A binder to this face of the phosphocarrier protein HPr from Actinomycetota has two kinds of chemistry to satisfy at once. An exposed strand offers backbone groups that need hydrogen-bond partners, while the helix beside it mixes nonpolar patches with charged side chains that are costly to bury. The binder here is a nanobody of 124 residues. All structures and binding effects described are computed, and none is measured.

Target sequence: MPSTTVTVGSSIGLHARPAALIAEAVAASGVPVTLALPGGEPVDAGSSLMIMTLGATFGTEVVVTSDDQPTLDKIVGMVASDLDA

Starting nanobody: QVQLVESGGGLVQAGGSLRLSCAASGFTDSIYMMGWYRQAPGKQRELVAAIFSNGVTAYGDSVKGRFTISRGNAKNTVYLQMNSLSVEDTAVYYCARIDYKISGGTITLLEKYWGQGTQVTVSS

The two are predicted to dock like this:
């Protein structure tokens, strides 16, 4: 199963707004996606509440996993970007 | 005109190292991802490593800790340092650049560009 490790680019981390935007994109894709801290338990990236439980701050590494490479690449881009605009 | 020019591929023994380079020219300033994908026979093209215009990096699981992506001073060239190579790293490596924008928290892909690919072959 494809996994990509990416550094969180949102200056406030994966808090309410970045988490909600990522969860919305995952839900719209119809494809399962998980996020995890390295070595940690995966959480459902379709749930903004679950994403926030990671405690991922700016500069934290996050492992993104999905069977669908195009979806994986999009979510990786969202994690890498500053979404709090 | 836009160009991606790759170099540095070749044949290497397992455990060895290679450094790939990709020079970009003709691009406008934009929000972008630039990096490397690879495709082995019978497999789908997969992300190896990327560096974003804001400096954030991403790595595929199979290369994390062994490969390092970096960007030159002028930000027109990206490098992939490939260490601890194994036969499973044998593939055609493609330099790629994706230009995109972020609007309302949504990422929109504007254009994706590919290099011609460079063969990396790791012998046991």
């Amino acid at each position: 199963m494809p996994s990509t490790t990416v550094t969180v680019g949102s200056s406030i981390g994966l808090h309410a707004r970045p988490a909600a935007l990522i969860a919305e994109a995952v839900a719209a894709s119809g494809v399962p996606v998980t996020l995890a801290l390295p070595g940690g338990e995966p959480v459902d990236a379709g749930s903004s509440l679950m994403i926030m439980t990671l405690g991922a701050t700016f500069g934290t590494e996050v492992v993104v996993t999905s069977d669908d490479q195009p979806t994986l690449d999009k979510i990786v881009g969202m994690v890498a970007s500053d979404l709090d605009a | 005109q836009v160009q991606l020019v790759e170099s540095g591929g070749g044949l290497v023994q397992a455990g060895g190292s290679l450094r790939l380079s990709c020079a970009a020219s003709g691009f406008t300033d934009s929000i972008y991802m630039m990096g490397w994908y690879r495709q082995a026979p019978g497999k789908q093209r997969e992300l190896v490593a990327a560096i974003f215009s804001n400096g954030v990096t991403a790595y595929g699981d199979s290369v994390k800790g062994r490969f390092t992506i970096s960007r030159g001073n002028a930000k027109n060239t990206v490098y992939l340092q490939m260490n601890s190579l194994s036969v499973e790293d044998t593939a055609v490596y493609y330099c790629a650049r994706i230009d995109y924008k972020i609007s309302g928290g949504t990422i929109t892909l504007l254009e994706k560009y590919w290099g011609q690919g460079t063969q990396v072959t790791v012998s046991s």

Residues are numbered sequentially along each chain, not by an antibody scheme. In the starting model, nanobody Thr57, Tyr59 and Asp61 pair backbone to backbone with target Thr7, Thr5 and Ser3, while nanobody Phe52 and Ile107 rest on the helix. Each variant is compared with the parent sequence, meaning the best design up to that point.

With isoleucine in place of Val56 and leucine in place of Thr57, both in CDR2, the nanobody comes out ahead in the prediction. Ile56 lies against target Thr7 and Ala80, as valine does. Leu57 only grazes the strand, and the backbone hydrogen bond to target Thr7 is no longer seen. Extra nonpolar surface may outweigh that loss, though neither mutation can be credited alone. Both are carried forward.

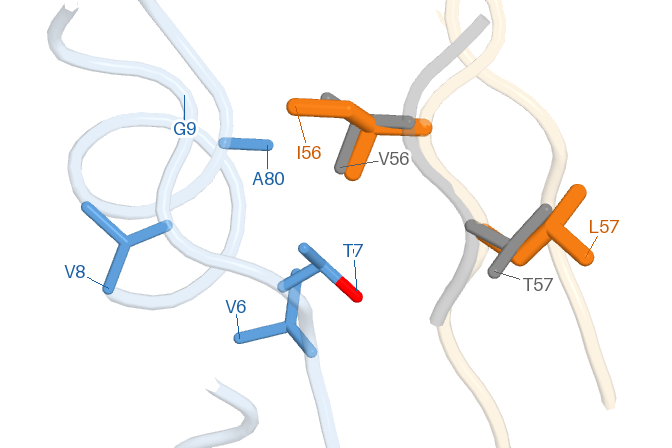
Ile56 and Leu57 near target Val6, Thr7 and Ala80, with old side chains gray, new ones orange and target residues blue. Throughout, dashed lines are the polar contacts of just the one model drawn; the text goes by what most predictions agree on, which may be fewer bonds.

Aspartate in place of Tyr100 and threonine in place of Ile107, both in CDR3, give a variant that ranks far lower. In the parent sequence, Tyr100 brushes target Gly77 and Ile107 leans on target Met78, whereas the variant cannot be placed reliably on HPr. A charge and a hydroxyl plausibly suit this nonpolar patch poorly, but their separate effects are unknown.

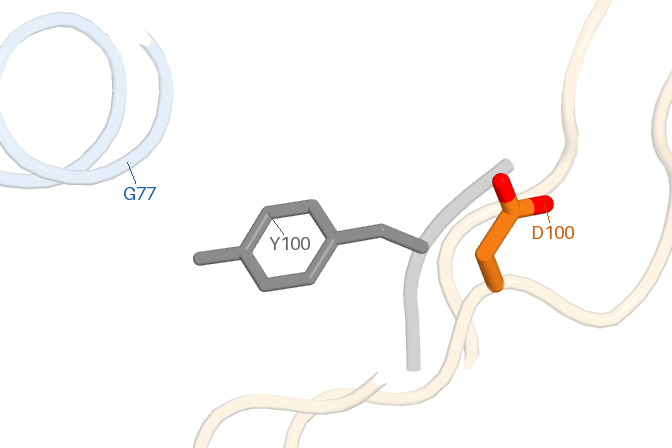
Aspartate in place of Tyr100, laid onto the parent's pose near target Gly77.

When CDR2 carries arginine in place of Phe52 and valine in place of Ala58, predicted binding is greatly reduced. Phe52 normally covers target Val76, Gly77 and Ala80, and Ala58 meets target Val6. No dependable arrangement emerges for the variant. Glycine and alanine leave a shallow surface on the helix that suits a flat ring and offers arginine no countercharge, although the bulkier Val58 may share the blame.

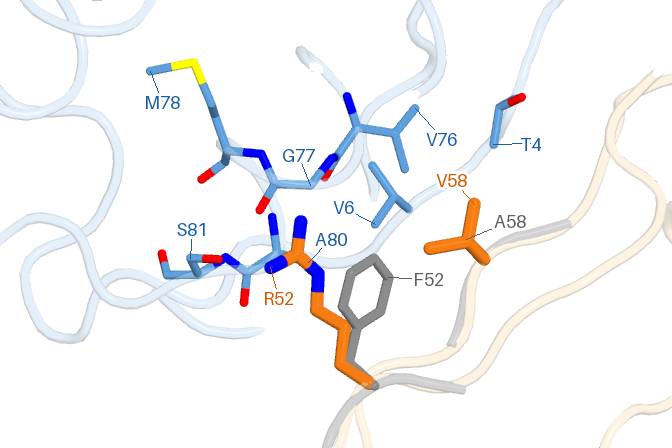
Arg52 and Val58 laid onto the parent's pose, with target Val6, Val76, Gly77 and Ala80.

Proline in place of Gly104 in CDR3 leaves predicted binding essentially unchanged. A backbone hydrogen bond to target Arg17 gives way to a glancing contact, while nanobody Ile107 gains contact with target Lys74. Either the changes offset each other or the hydrogen bond is worth little. Glycine is retained.

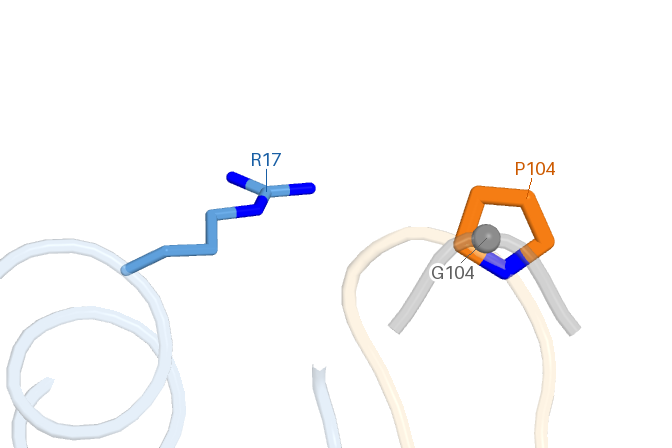
Proline in place of Gly104 beside target Arg17.

A variant with tyrosine in place of Gly105, the next loop position, ranks lower. Glycine skims target Arg17, Leu21 and Leu83, and tyrosine settles more firmly against the first two. The added contact does not explain the loss; the loop may depend on glycine's backbone freedom.

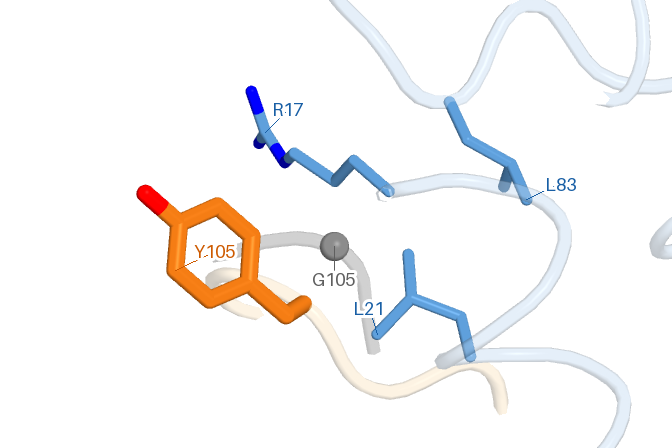
Tyrosine in place of Gly105 with target Arg17, Leu21 and Leu83.

Phenylalanine in place of Ile107 in CDR3 comes out far ahead in the prediction. Isoleucine rests on target Met78 alone, whereas the ring spans target Lys74, Gly77 and Met78. Because glycine has no side chain, a flat ring can probably lie close to the helix, flanked by methionine and the hydrocarbon stem of lysine. This variant becomes the parent sequence.

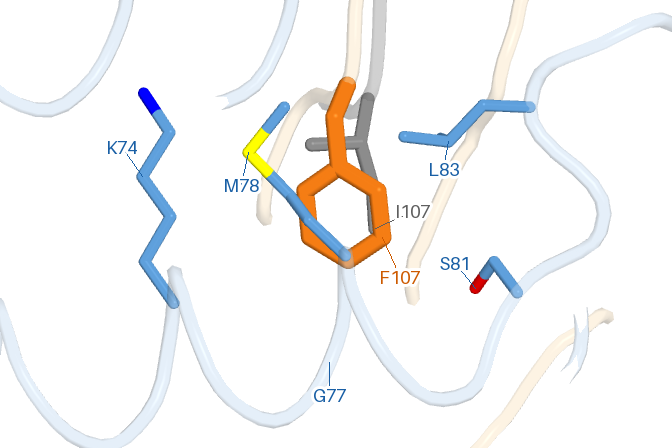
Phenylalanine in place of Ile107 with target Lys74, Gly77 and Met78.

Arginine in place of Lys112, late in CDR3, ranks about level with the parent sequence. Neither side chain keeps a lasting contact with HPr, and the positive charge is conserved. The mutation is not kept.

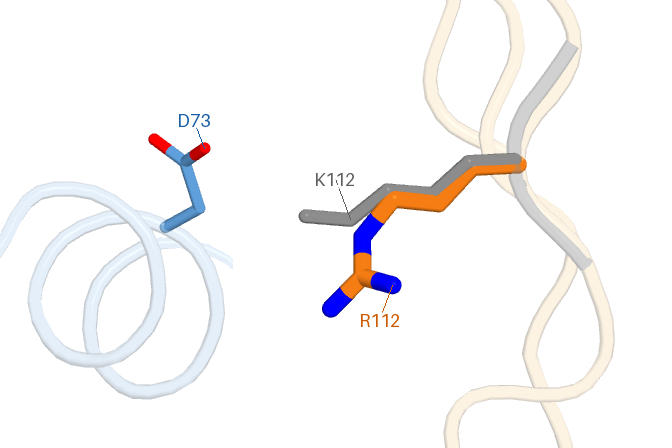
Arginine in place of Lys112, shown with target Asp73.

With tyrosine in place of Glu111 in CDR3, predicted binding is about the same. The mutation trades a negative charge for a ring, but neither residue engages the target steadily. Aromatic surface seems to add little without a partner, and glutamate stays.

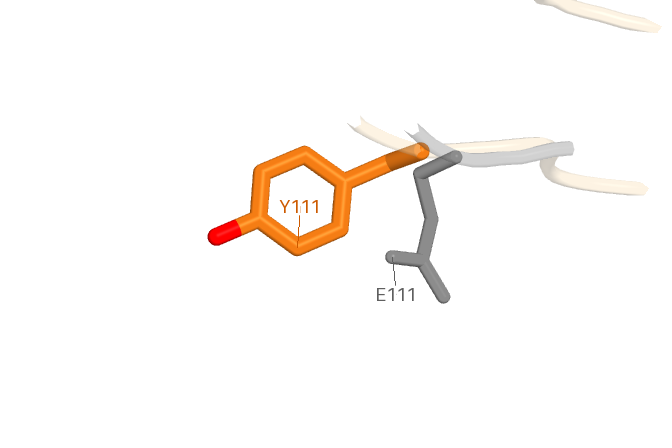
Tyrosine in place of Glu111, with no target residue near enough to draw.

Aspartate in place of Phe52 in CDR2 falls far behind in the prediction. The ring that covers target Val76, Gly77 and Ala80 is gone, and the model finds no convincing way to dock the nanobody. This single mutation isolates the importance of position 52. A short carboxylate would presumably cover less of the patch and shed water without gaining a polar partner.

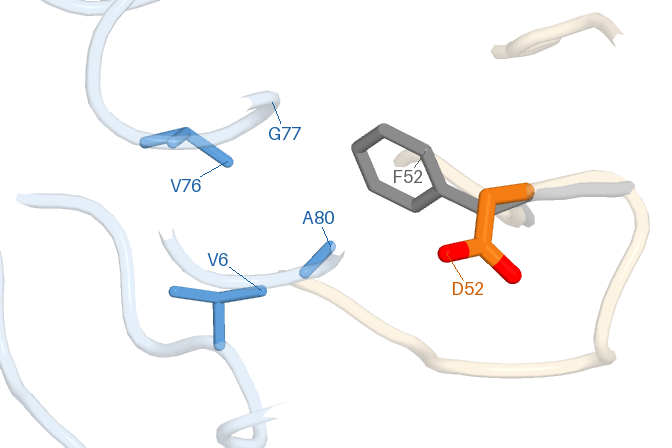
Aspartate in place of Phe52, laid onto the parent's pose by target Val76, Gly77 and Ala80.

Combining isoleucine in place of Leu57 with isoleucine in place of Phe107 sharply reduces predicted binding. Position 57 remains in faint contact with target Thr5, Val6 and Thr7. Position 107 loses target Lys74 and Gly77, keeping only Met78. Since this undoes a mutation that gives a large gain by itself, loss of the ring is the likely main cause.

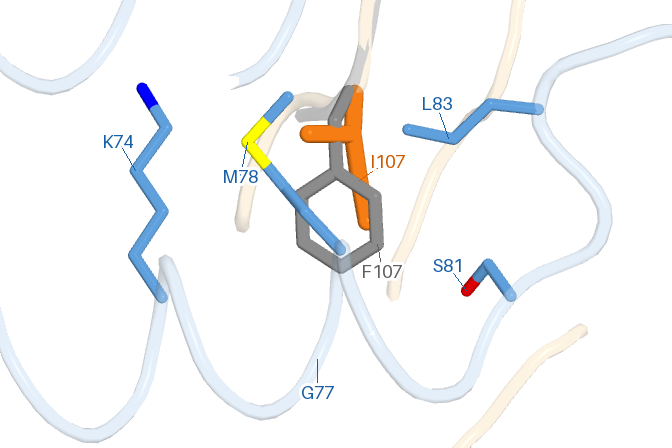
Isoleucine in place of Phe107 with target Lys74, Gly77 and Met78.

The variant with threonine in place of Ile56 and tryptophan in place of Phe107 ranks much lower. Thr56 still meets target Thr7 and Ala80, though with less hydrocarbon. Trp107 holds target Lys74 and Met78 but loses Gly77, suggesting that the larger ring sits less snugly on the helix. Either mutation, or both, could be responsible.

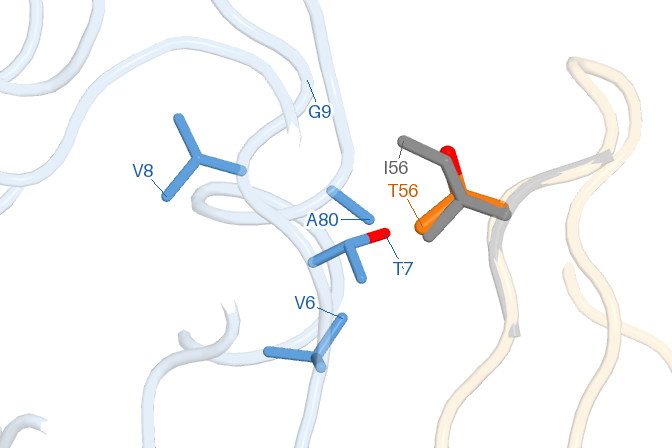
Threonine in place of Ile56 near target Thr7 and Ala80.

With tyrosine in place of Ala58 and glutamine in place of Tyr59, both in CDR2, the nanobody comes out far behind in the prediction. In the parent sequence, Ala58 touches target Val6 and the Tyr59 backbone bonds to target Thr5. The variant's placement is uncertain. A large ring at 58 may hold the paired strands apart, though the glutamine could also contribute.

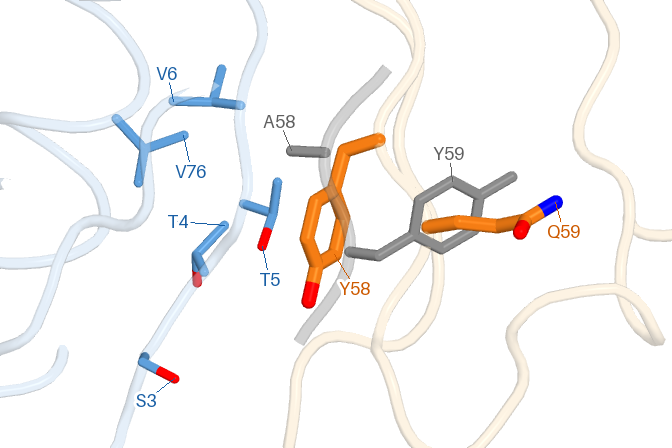
Tyr58 and Gln59 with target Thr5, Val6 and Val76.

Valine in place of Ala58, together with leucine in place of Gly105, reduces predicted binding. Val58 reaches target Val76 as well as Val6, and Leu105, like glycine, only skims target Arg17 and Leu21. Elsewhere, nanobody Tyr37 and Leu47 gain contacts with target Gln69, and nanobody Ile98 with target Asp73. These gains do not account for the result, which may reflect crowding at 58 or lost flexibility at 105.

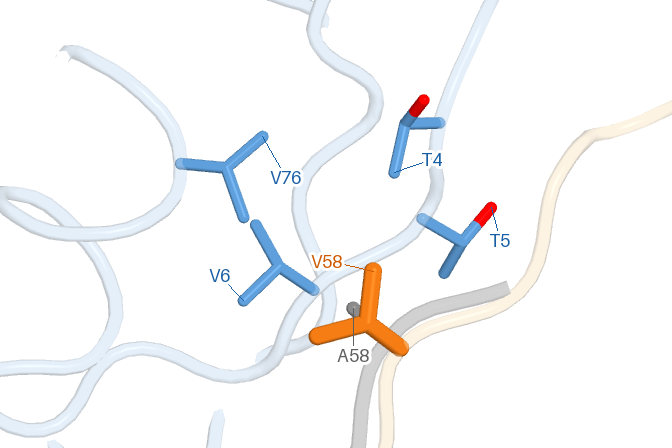
Valine in place of Ala58 near target Val6 and Val76.

Lysine in place of Ile56 and arginine in place of Ala58 produce a variant that ranks far lower. The original residues lie against target Thr7, Ala80 and Val6, and with the replacements no well-defined complex is predicted. Two long, positive side chains are probably hard to accommodate on this close-fitting, uncharged surface.

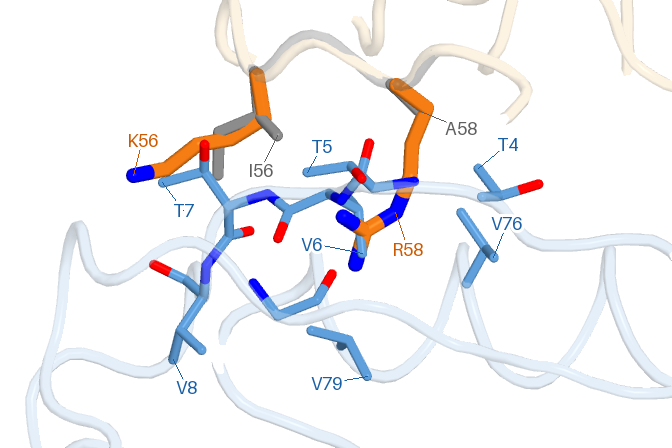
Lys56 and Arg58 laid onto the parent's pose, with target Val6, Thr7 and Val76.

For isoleucine in place of Tyr59 in CDR2, predicted binding is effectively unchanged. The hydrogen bond to target Thr5 persists, as it joins the two backbones and needs no aromatic ring. The parent sequence keeps its tyrosine.

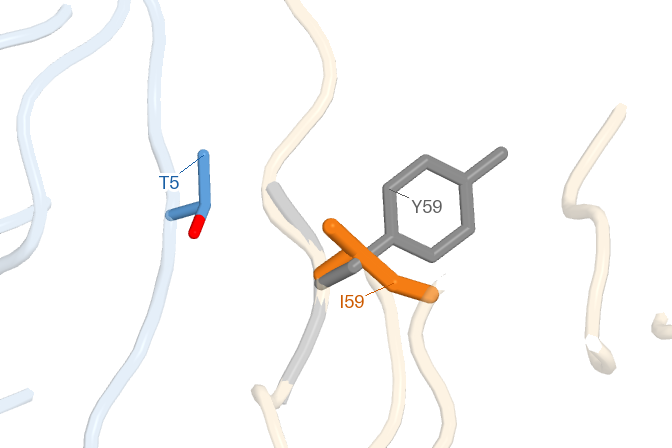
Isoleucine in place of Tyr59 beside target Thr5.

A variant carrying glutamine in place of Tyr59 and serine in place of Tyr100 comes out behind in the prediction. Gln59 preserves the backbone bond to target Thr5, but Ser100 gives up tyrosine's light contacts with target Asp73 and Gly77. Nanobody Gly104, Phe107 and Leu109 gain contacts with target Arg17, Ser81 and Lys74, respectively, without making up the difference. The ring at 100 may help support CDR3, although a cost from Gln59 cannot be excluded.

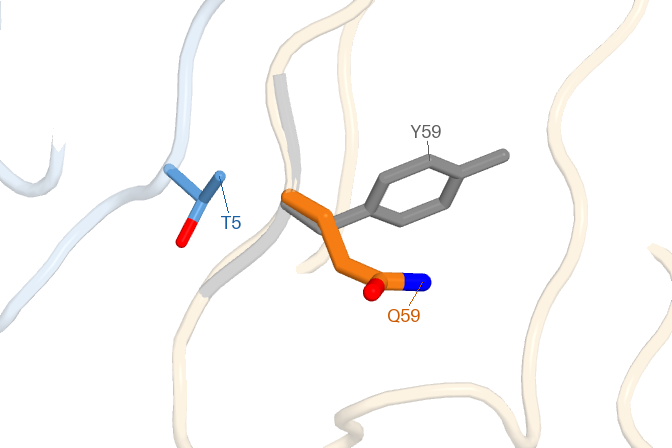
Glutamine in place of Tyr59 beside target Thr5.

With phenylalanine in place of Tyr100 and valine in place of Leu109, both in CDR3, predicted binding is improved. Phe100 still brushes target Gly77 but no longer Asp73. Val109 rests against target Lys74, where the parent's leucine has no lasting contact. Removing the hydroxyl and shortening the leucine may let the loop fit the helix better, but the two contributions are not separated. Both mutations are kept.

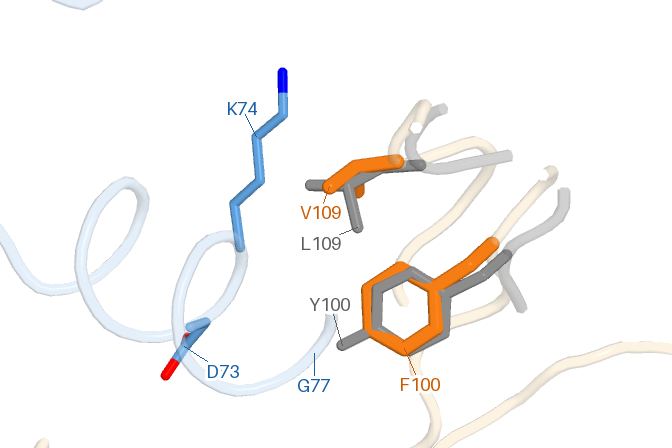
Phe100 and Val109 with target Asp73, Lys74 and Gly77.

This variant is the best overall. It carries Ile56, Leu57, Phe100, Phe107 and Val109, ranks far higher than the starting nanobody, and has a confidently predicted interface.

Final nanobody: QVQLVESGGGLVQAGGSLRLSCAASGFTDSIYMMGWYRQAPGKQRELVAAIFSNGILAYGDSVKGRFTISRGNAKNTVYLQMNSLSVEDTAVYYCARIDFKISGGTFTVLEKYWGQGTQVTVSS

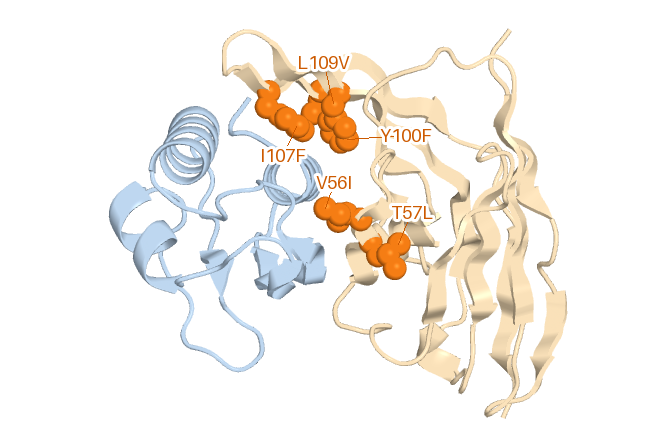
The final complex, with HPr pale blue, the nanobody pale orange and side chains that differ from the start as orange spheres.

The predictions favor a binder that pairs with the HPr strand and covers the adjacent helix with nonpolar rings. Along the strand, the backbones of nanobody residues 59 and 61 bond to target Thr5 and Ser3, and position 59 accepts tyrosine or isoleucine. Further polar contacts link nanobody Tyr37 to target Asp73, nanobody Asn54 to the backbone of target Ala80, and nanobody Lys64 to target Glu61 through a salt bridge. These appear in both the starting and final models, but no mutation tests them.

On the helix, the clearest preferences are phenylalanine at 52, over target Val76, Gly77 and Ala80, and phenylalanine at 107, across target Lys74, Gly77 and Met78. Glycine is favored at 105. Paired mutations point, less directly, to an aliphatic residue at 56 alongside Leu57, a small alanine at 58, and phenylalanine at 100 with valine at 109. The predictions argue against charge at 52 and, more tentatively, at 56, 58 and 100, against bulk at 58 or 105, and against replacing Phe107 with a smaller side chain or perhaps a larger ring. Additional contacts alone do not ensure better predicted binding.